The target is a thymidylate kinase-like domain-containing protein from Bacillales, with this sequence: MTTRPKQLIIIDGMPGSGKTTCASSAAELLTSRGVANRCILELEENHPLFIRGYEFTSLADEDQAELFTIQLEAVFRRFVEERLGSGDEVTVIESVLFQDAVSCAHHMGMALPELIKLTASLQEILAALNPVLIYFYQPDVEAQWRFICSVRGNEWGPVSLHTDEDFREAAALWSGSQAFVRSVVDVWDIPKLVIENKDYRWAEYKQRVGGFIEEQVINVY

The starting binder is a nanobody, and its residues are numbered sequentially along the chain shown: QVQLQESGGGLVQAGGSLRLSCAASGSIFSIFPMGWYRQAPGKQRELVAVIEGGSTKYADSVKGRFTISRDNAKNTVYLQMDSLRPEDTAVYYCNARPWSRMIEGYWGQGTQVTVSS

Co-folded model of the target and the binder:
């Protein structure tokens, strides 16, 4: 009987991309096909990919950027080792790599050379889990924030966006980190599906995600 | 880059009031959770209050006496401290957390609050 290699499904993008719904649907699909899986959502209690117990005042400071990188690498290595030893065939994670770790470092002022090193290191660490990526790209970040707020209200999670200037500033912050992330995604040599959300066609995107998972994860031949 | 500067600390009589301010310099503040923490001598830093969008959370020891608020136009968060007690004496730190659950974010330098009986 052929044992399938462990796989990791990474679902990522900026806030409000539908990543949590996508991750839950991916786990449901895997379960319906008899694939043992673990889905780790962004808000999971005691999330295995969070660093804890360290304080950073600036990631523009090279020593702090190095410490952040070392600690995050350790967390990711521990995660990979644990997942390789688990009974799950597929692990699904959402938001932690690009929305959180990489975008957080970008927003906190980490210099681009150090951010490139961090990102490459995490990609190398995750390679042992044979990752595939589903990435939601937002071409118009300001429109996305306005849309999310029109649905969820102006105050949700960490967000408090009320004026046109609030939306422009949020868009500027996330456009900057998304541009960097997109450059990384474009050259990352793994199976990937990039969904550019031009039209907010979530049902159509869900079908494309399902097809990608069938082709790249479920189909062994 | 975000830098945080606290102000408004000082000496006050028990039962009195103080208002702390934390001004942020740098990028957008409206999608960062903001909070106040305090550390008394020989104790660990503890959460006092946090504001995330429209939601606020307070330590049990300060509920009903302290109010956190946020002015996004000024990139400033406030802590109104009423009915102060000697046990509120501590260094108060402002914190700004990026959209991240893995990192504690930026910290200010702290401002001393001393409540005399």
């Amino acid at each position: 009987m052929t044992t399938r290699p462990k796989q990791l499904i990474i679902i990522d993008g900026m806030p409000g991309s539908g990543k949590t719904t996508c991750a839950s649907s991916a786990a449901e699909l895997l379960t319906s096909r008899g694939v043992a899986n673990r889905c780790i959502l962004e808000l999971e209690e005691n999330h295995p990919l969070f660093i804890r117990g360290y304080e950073f005042t600036s990631l523009a400071d090279e020593d702090q950027a190095e410490l952040f990188t070392i600690q995050l690498e350790a967390v990711f290595r521990r995660f990979v080792e644990e997942r390789l030893g688990s009974g799950d065939e597929v692990t699904v994670i959402e938001s932690v790599l690009f929305q959180d770790a990489v975008s957080c470092a970008h927003h906190m002022g980490m210099a681009l050379p150090e951010l490139i090193k961090l990102t490459a290191s995490l990609q190398e660490i995750l390679a042992a889990l044979n990752p595939v990526l589903i990435y939601f790209y937002q071409p118009d970040v300001e429109a996305q924030w306005r849309f999310i707020c029109s649905v969820r209200g102006n105050e949700w999670g960490p967000v408090s966006l009320h004026t046109d200037e609030d939306f422009r500033e949020a868009a500027a912050l996330w456009s900057g980190s998304q541009a960097f992330v997109r450059s990384v995604v474009d050259v990352w040599d793994i199976p990937k599906l990039v969904i550019e959300n031009k039209d907010y066609r979530w049902a159509e995107y869900k079908q494309r995600v399902g097809g990608f998972i069938e082709e790249q994860v479920i189909n062994v031949y | 880059q975000v830098q945080l500067q606290e102000s408004g600390g000082g000496l006050v009589q028990a039962g009195g009031s103080l208002r702390l301010s934390c001004a942020a310099s740098g990028s957008i503040f409206s999608i960062f959770p903001m909070g106040w923490y305090r550390q008394a001598p020989g104790k660990q830093r503890e959460l006092v209050a946090v504001i995330e969008g429209g939601s606020t959370k307070y330590a049990d020891s300060v509920k009903g006496r302290f109010t956190i608020s946020r002015d996004n136009a000024k990139n400033t968060v406030y802590l109104q401290m009423d009915s102060l007690r000697p046990e509120d004496t501590a260094v108060y730190y402002c914190n700004a957390r990026p959209w991240s659950r893995m990192i504690e974010g930026y910290w200010g330098q702290g401002t001393q609050v001393t409540v005399s009986s």

All the structures here are computer models, and the effects on binding were predicted by scoring those modelled interfaces, not measured.

The first round made the edit F32Y in CDR1. In the parent sequence, F32 sat at the margin of the interface, only lightly touching the target's H107, P158 and L173. F32Y was predicted to render the binder neither more nor less potent at binding the target, so the parent sequence stayed as it was. Y32 kept its light touch on H107 and L173 but lost P158, and N72 of the binder lost its H-bond to the backbone of S160. The added hydroxyl found no partner on the target, which may be why it brought no gain.

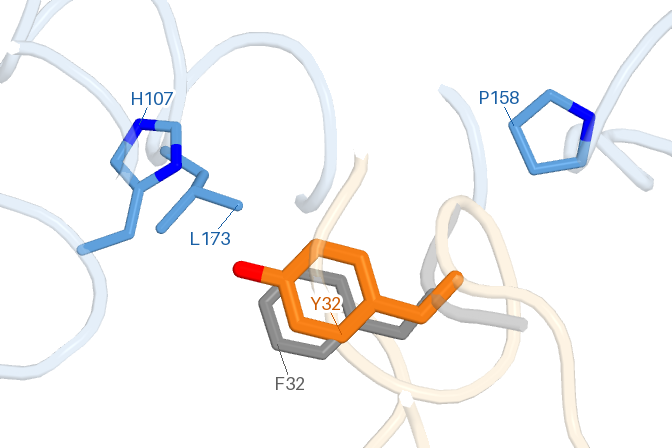
F32Y in CDR1, with the old side chain in gray, the new one in orange and the target's H107, P158 and L173 in blue. In every panel, a dashed line is a polar contact in that particular model; the discussion ignores those that don't recur across predictions.

The next round tried I28W, also in CDR1. I28 packed against the target's L173. The edit was predicted to yield a binder that, compared to the parent sequence, gripped the target just as firmly, and it was not carried forward. W28 still covered L173 and now reached E169 too, but the binder's S30 and N72 each lost an H-bond to S160. The extra tryptophan surface was perhaps offset by those losses.

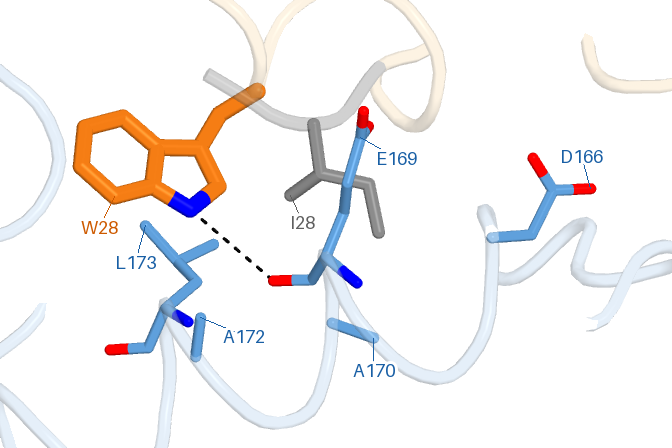
I28W in CDR1, beside the target's D166, E169, A170, A172 and L173.

Three edits came together in the following round: F32T/I103M/G105F. F32 touched H107, P158 and L173 lightly. In CDR3, I103 packed on F56, F68 and C104, while G105 brushed F56 and M108. Per the predictions, the combination appeared to compromise binding badly, and the parent sequence was retained. The model settled on no dependable arrangement, so the new contacts can't be described. One possible reason is that the bulky F105 crowded a spot that had held only a glycine, but the three edits can't be separated.

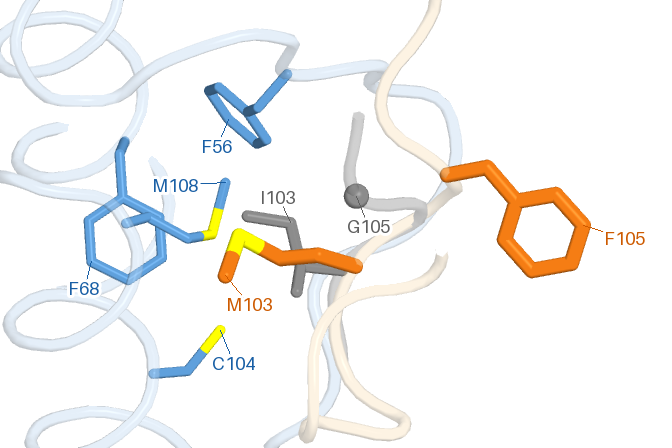
I103M and G105F in CDR3, near the target's F56, F68, C104 and M108.

The round after that paired S30T with S100E. S30, in CDR1, shared a backbone-to-backbone H-bond with S160, and S100, in CDR3, packed on D100 and C104. S30T/S100E was predicted to render the binder far less potent at binding the target, and neither edit was kept. Again no reliable pose emerged. E100 would place a negative charge near the target's own negative D100, and repulsion there is a plausible cause, though S30T may have contributed.

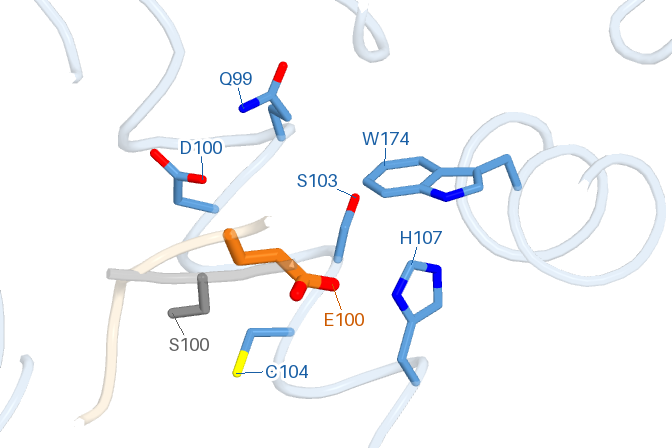
S100E in CDR3, with the target's Q99, D100, S103, C104, H107 and W174.

W99T then changed a single CDR3 residue. W99 lay among P15, W145, W156, P158, V159 and W174, a largely hydrophobic surface rich in aromatic rings. The edit was predicted to yield a binder that, compared to the parent sequence, gripped the target less firmly, and W99 stayed. The modelled position of T99 was too uncertain to interpret. Threonine is much smaller and has no ring, so it probably could not cover the same surface.

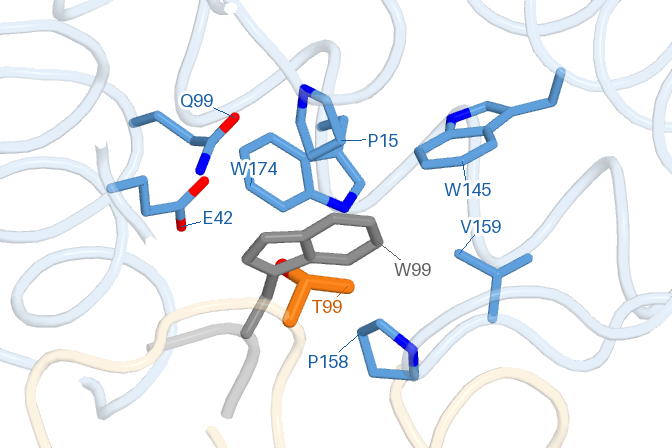
W99T in CDR3, with the target's P15, E42, Q99, W145, P158, V159 and W174.

Next came Y106F, again a single edit in CDR3. Y106 packed on T57 and M108, and its side chain formed an H-bond to the backbone of M108. Per the predictions, Y106F appeared to boost binding, and it became part of the new parent sequence. F106 gave up that H-bond but packed on F56, T57, S58, L59 and M108. Elsewhere, S30 lost its backbone H-bond to S160 and gained a side-chain H-bond to E169. The likely reason is that a purely hydrophobic ring suits this mostly greasy patch better than one carrying a hydroxyl.

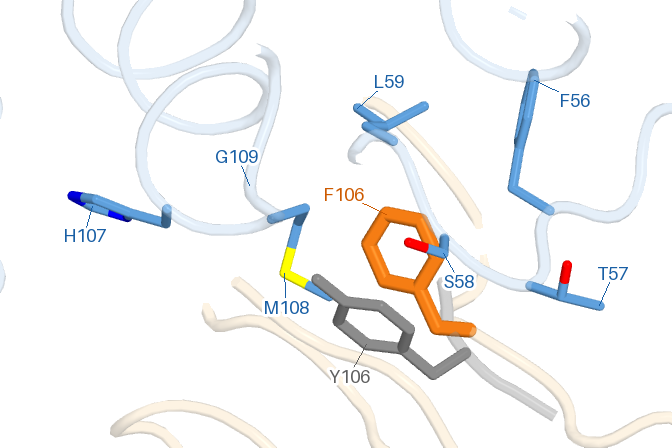
Y106F in CDR3, surrounded by the target's F56, T57, S58, L59, H107, M108 and G109.

The same position changed again in S30M/F106M. In the new parent sequence, S30 made an H-bond to E169, and F106 packed on F56, T57, S58, L59 and M108. The pair was predicted to render the binder less potent at binding the target, and it was dropped. M30 packed on D166 and regained the backbone H-bond to S160, while M106 held on to only T57 and M108. Methionine is hydrophobic but lacks an aromatic ring, which may explain the narrower contact, although the effect of S30M was not isolated.

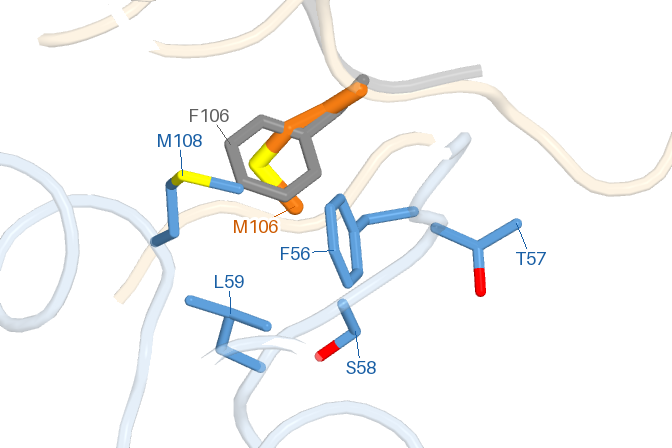
F106M in CDR3, with the target's F56, T57, S58, L59 and M108.

R101P/I103V altered two more CDR3 residues. The side chain of R101 made an H-bond to the backbone of E42 and packed on L43 and F50, and I103 packed on F56 and C104. The pair was predicted to yield a binder that, compared to the parent sequence, gripped the target more firmly, and both edits were carried forward. P101 packed on E42, F50 and D100, with a backbone H-bond to R52. V103 rested on I51, F56 and F68. The smaller valine may have fitted more closely among these hydrophobic residues, but the share due to each edit is unknown.

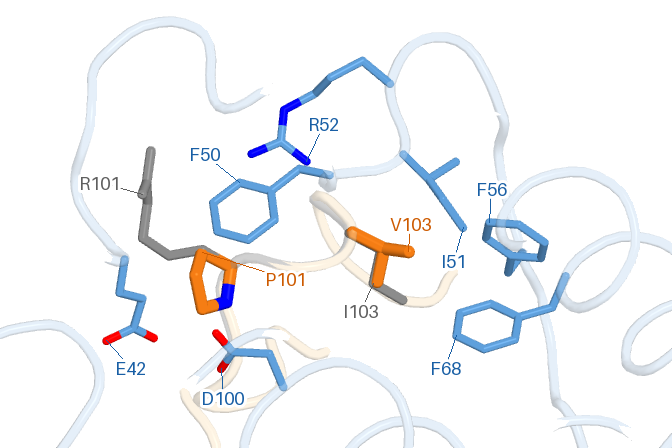
R101P and I103V in CDR3, with the target's E42, F50, I51, R52, F56, F68 and D100.

The next combination was G54P/S100Y/F106M. G54, in CDR2, lay lightly against E155 and S160. The side chain of S100 formed H-bonds with both the side chain and the backbone of D100, and F106 packed on F56, T57, L59, C104 and M108. Per the predictions, the triple edit appeared to compromise binding severely, so the parent sequence was unchanged. The model gave no pose firm enough to read. Tyrosine is far larger than serine and may not have fitted beside D100, but any of the three could be at fault.

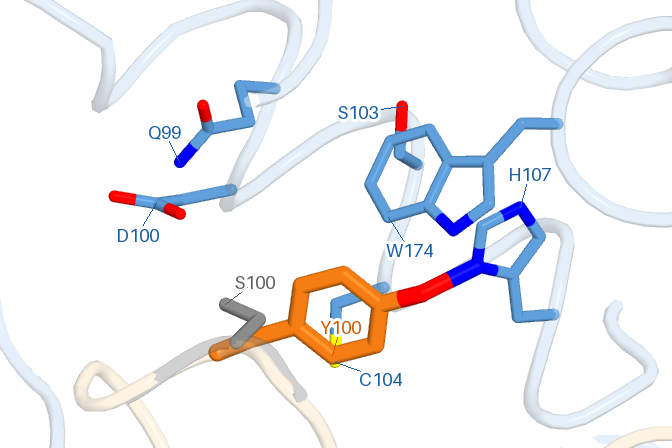
S100Y in CDR3, near the target's Q99, D100, S103, C104, H107 and W174.

P33S/W99F/E104D spanned CDR1 and CDR3. P33 packed on P158. W99 packed on W145, P158, V159, L161, A170 and W174, with a side-chain H-bond to the backbone of P158, and E104 packed on R52. The trio was predicted to render the binder neither more nor less potent at binding the target, and none of it was adopted. S33 only grazed P158. F99 lost the H-bond but packed on P15, W145, W156, V159 and W174, while D104 formed a salt bridge with R52 and a side-chain H-bond to the backbone of G53. The trio kept an aromatic ring at 99 and an acid at 104, which may be why so little changed.

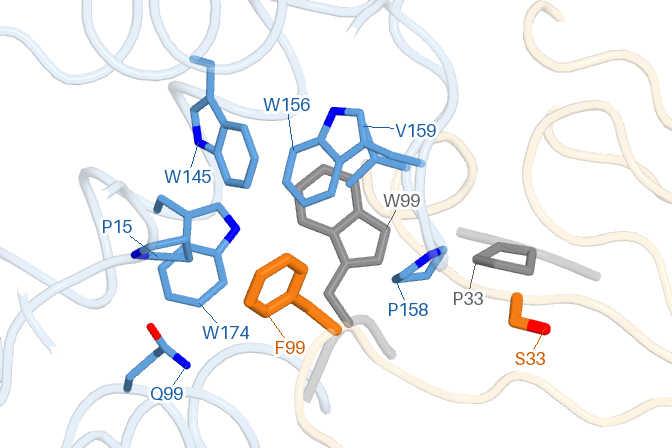
P33S in CDR1 and W99F in CDR3, with the target's P15, Q99, W145, W156, P158, V159 and W174.

S55P was a lone edit in CDR2, where S55 made an H-bond to E155. It was predicted to yield a binder that, compared to the parent sequence, gripped the target just as firmly, and S55 was retained. P55 had no lasting contact with the target. The H-bond to E155 therefore seems to have been worth little, perhaps because it lay at the edge of the interface.

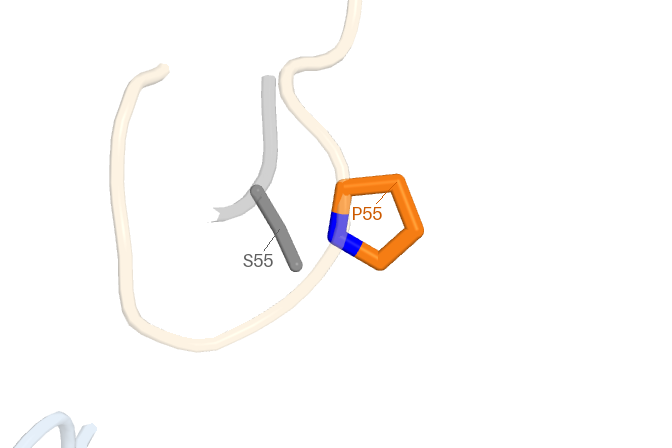
S55P in CDR2, with the old binder laid onto the new pose; no target residue is close enough to be drawn.

Position 55 changed again in S55T/S100N. S55 still made its H-bond to E155, and S100 still made H-bonds to the side chain and backbone of D100. Per the predictions, S55T/S100N appeared to compromise binding, and the parent sequence stood. T55 made no steady contact, and N100 packed on D100 without either H-bond. The loss at D100 is the likelier cause, since losing the contact at 55 had been tolerated with proline, but the pair was not tested apart.

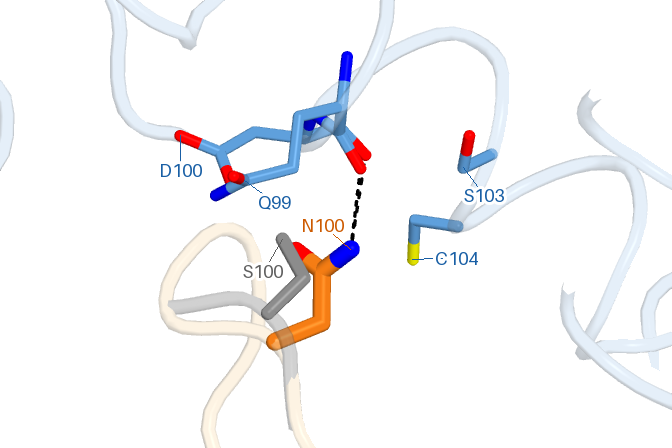
S100N in CDR3, beside the target's Q99, D100, S103 and C104.

F106N was tested by itself. F106 packed on F56, T57, L59, C104 and M108. The edit was predicted to render the binder far less potent at binding the target, and F106 remained. No credible pose was available for N106. Asparagine is polar and has no ring, which probably makes it a poor match for a largely hydrophobic patch.

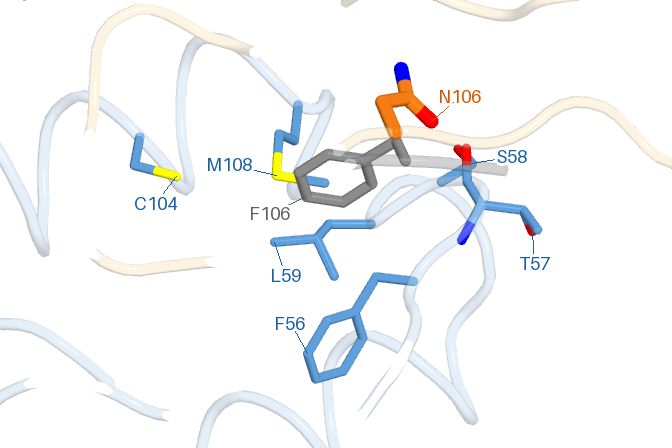
F106N in CDR3, with the target's F56, T57, S58, L59, C104 and M108.

F29L/P33S/M102T followed. In CDR1, F29 had no steady contact with the target, and P33 packed on P158. In CDR3, M102 packed on F50, I51, F68, L72, D100 and A101, and its backbone formed H-bonds with I51 and R52. The triple edit was predicted to yield a binder that, compared to the parent sequence, gripped the target more firmly, and all three changes were carried forward. L29 still touched nothing steadily, and S33 only skimmed P158. T102 kept both backbone H-bonds, packed on F68 and A101, and added a side-chain H-bond to the backbone of A101. That new polar contact may have helped, though no single edit can claim the gain.

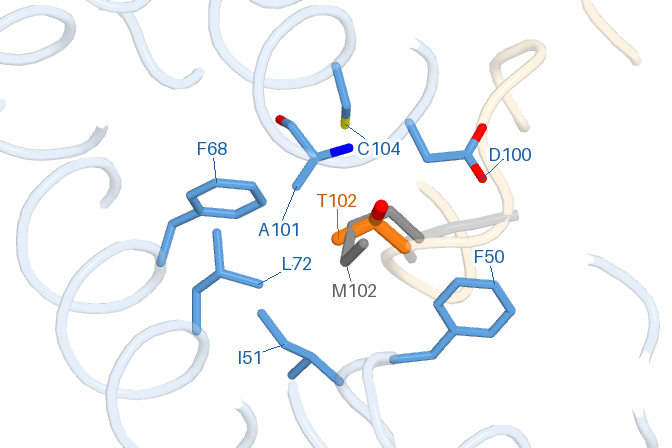
M102T in CDR3, with the target's F50, I51, F68, L72, D100, A101 and C104.

S30I/T102A came next. S30 shared a backbone-to-backbone H-bond with S160, and T102 had the contacts just described. Per the predictions, the pair appeared to compromise binding heavily, and neither edit was kept. I30 retained its backbone H-bond and packed on L161, D166, E169 and A170. A102 kept its backbone H-bonds to I51 and R52 and packed on F50, but alanine has no hydroxyl, so the side-chain H-bond to A101 was gone. That loss may have mattered, but it hardly accounts for so large a drop, and S30I could also be involved.

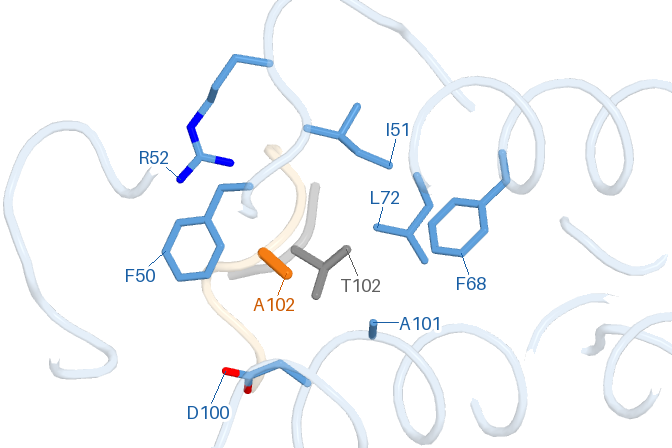
T102A in CDR3, with the target's F50, I51, R52, F68, L72, D100 and A101.

P98S/E104Q/F106W changed three CDR3 residues. P98 touched C104 lightly. E104 packed on R52, with a side-chain H-bond to the backbone of G53, and F106 packed on F56, T57, L59, C104 and M108. The combination was predicted to render the binder far less potent at binding the target, and the parent sequence was left alone. The modelled interface was too unsure to give new contacts. W106 may have been too large for the space that phenylalanine filled, but Q104 also gave up a negative charge near R52, so the cause remains open.

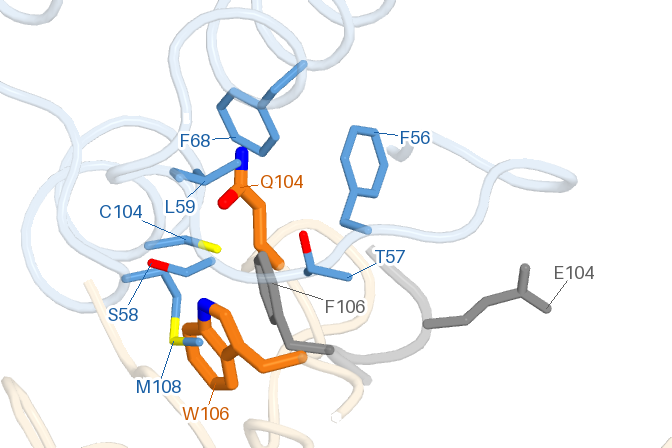
E104Q and F106W in CDR3, with the variant laid onto the earlier design's pose, near the target's F56, T57, S58, L59, F68, C104 and M108.

E52D/G53P/V103I joined two CDR2 edits to one in CDR3. E52 packed on G157 and P158, G53 lay lightly against E155, G157, P158, V159 and S160, and V103 packed on I51, F56 and F68. The trio was predicted to yield a binder that, compared to the parent sequence, gripped the target much less firmly, and it was rejected. The shorter D52 lost its steady contact. P53 packed on all five of G53's neighbors, and I103 added C104 and M108. T102, meanwhile, lost its backbone H-bond to R52. More packing clearly did not mean a better prediction, and the contacts do not single out a culprit.

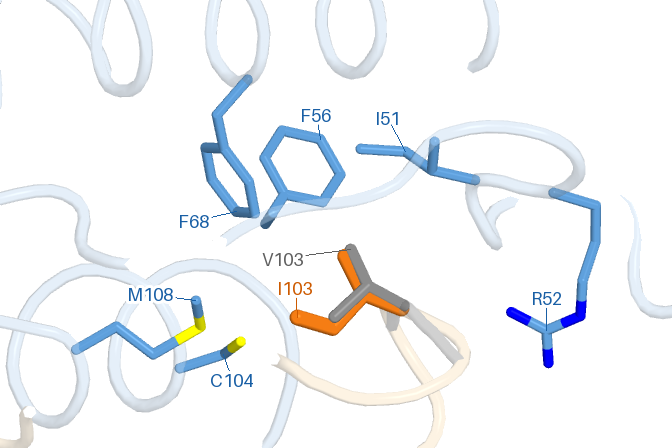
V103I in CDR3, with the target's I51, R52, F56, F68, C104 and M108.

G53L returned to CDR2 with one edit. G53 was still only lightly placed against E155, G157, P158, V159 and S160. Per the predictions, G53L appeared to compromise binding, and glycine stayed. L53 packed on W156 and G157, while E52 lost its contact with P158. The larger side chain may have disturbed its surroundings, but the contacts explain the result only in part.

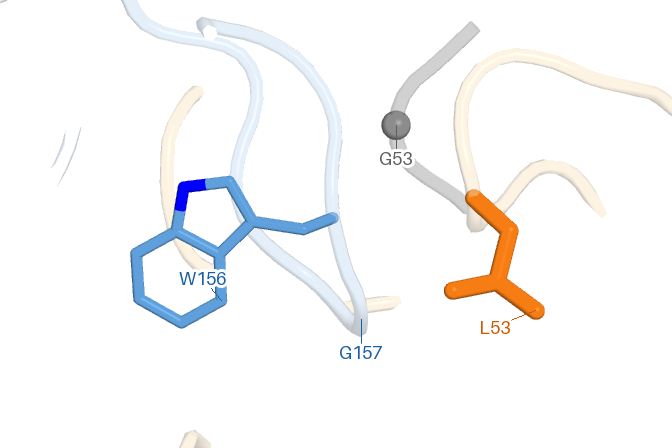
G53L in CDR2, with the old binder laid onto the new pose, beside the target's W156 and G157.

The best design overall was therefore the parent sequence that entered this round, carrying F29L, P33S, R101P, M102T, I103V and Y106F. It was predicted to bind far better than the starting nanobody, with moderate confidence in its modelled interface: QVQLQESGGGLVQAGGSLRLSCAASGSILSIFSMGWYRQAPGKQRELVAVIEGGSTKYADSVKGRFTISRDNAKNTVYLQMDSLRPEDTAVYYCNARPWSPTVEGFWGQGTQVTVSS

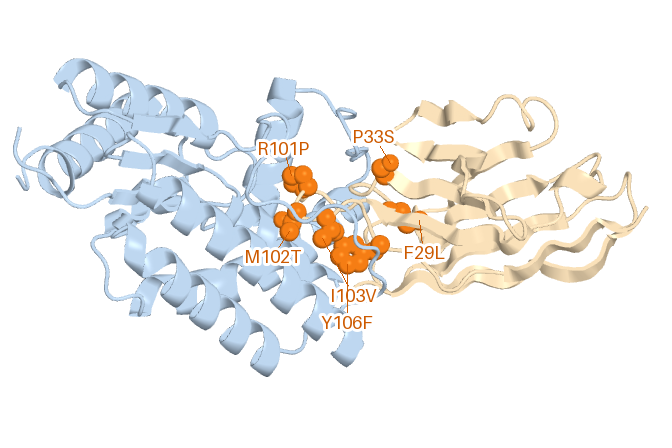
The whole final complex, with the target in pale blue, the binder in pale orange and the side chains that differ from the start as orange spheres.

Taken together, the predictions favor a binder that meets this target mainly through CDR3. Position 106 wants phenylalanine, against F56, T57, L59, C104 and M108. Tyrosine was predicted to be weaker and asparagine much weaker, while methionine and tryptophan appeared only in losing combinations. Position 99 wants a large aromatic side chain among P15, W145, W156 and W174: threonine alone was predicted to hurt, while phenylalanine was tolerated alongside two other edits.

Between them, small side chains did well. Serine at 100 pairs with D100, and glutamate, tyrosine and asparagine there all belonged to losing combinations. Proline at 101 and valine at 103 improved the prediction as a pair, with valine facing I51, F56 and F68. Threonine at 102 adds an H-bond to the backbone of A101, and it arrived in a winning trio. An acid at 104 suits the positive R52, though the case against glutamine rests on one combined round.

In CDR2, glycine at 53 is the safer choice, since leucine alone was predicted to hurt and proline fell within a losing trio. Serine at 30 is also favored, but only tentatively, because every replacement was tested alongside another edit. Positions 28, 32 and 55 each accepted a single change without a predicted gain, so they offer some freedom but little evident reward. What to avoid, above all, is polarity in the hydrophobic patch around 106, loss of the aromatic ring at 99, and the assumption that a bigger side chain with more contacts will improve predicted binding.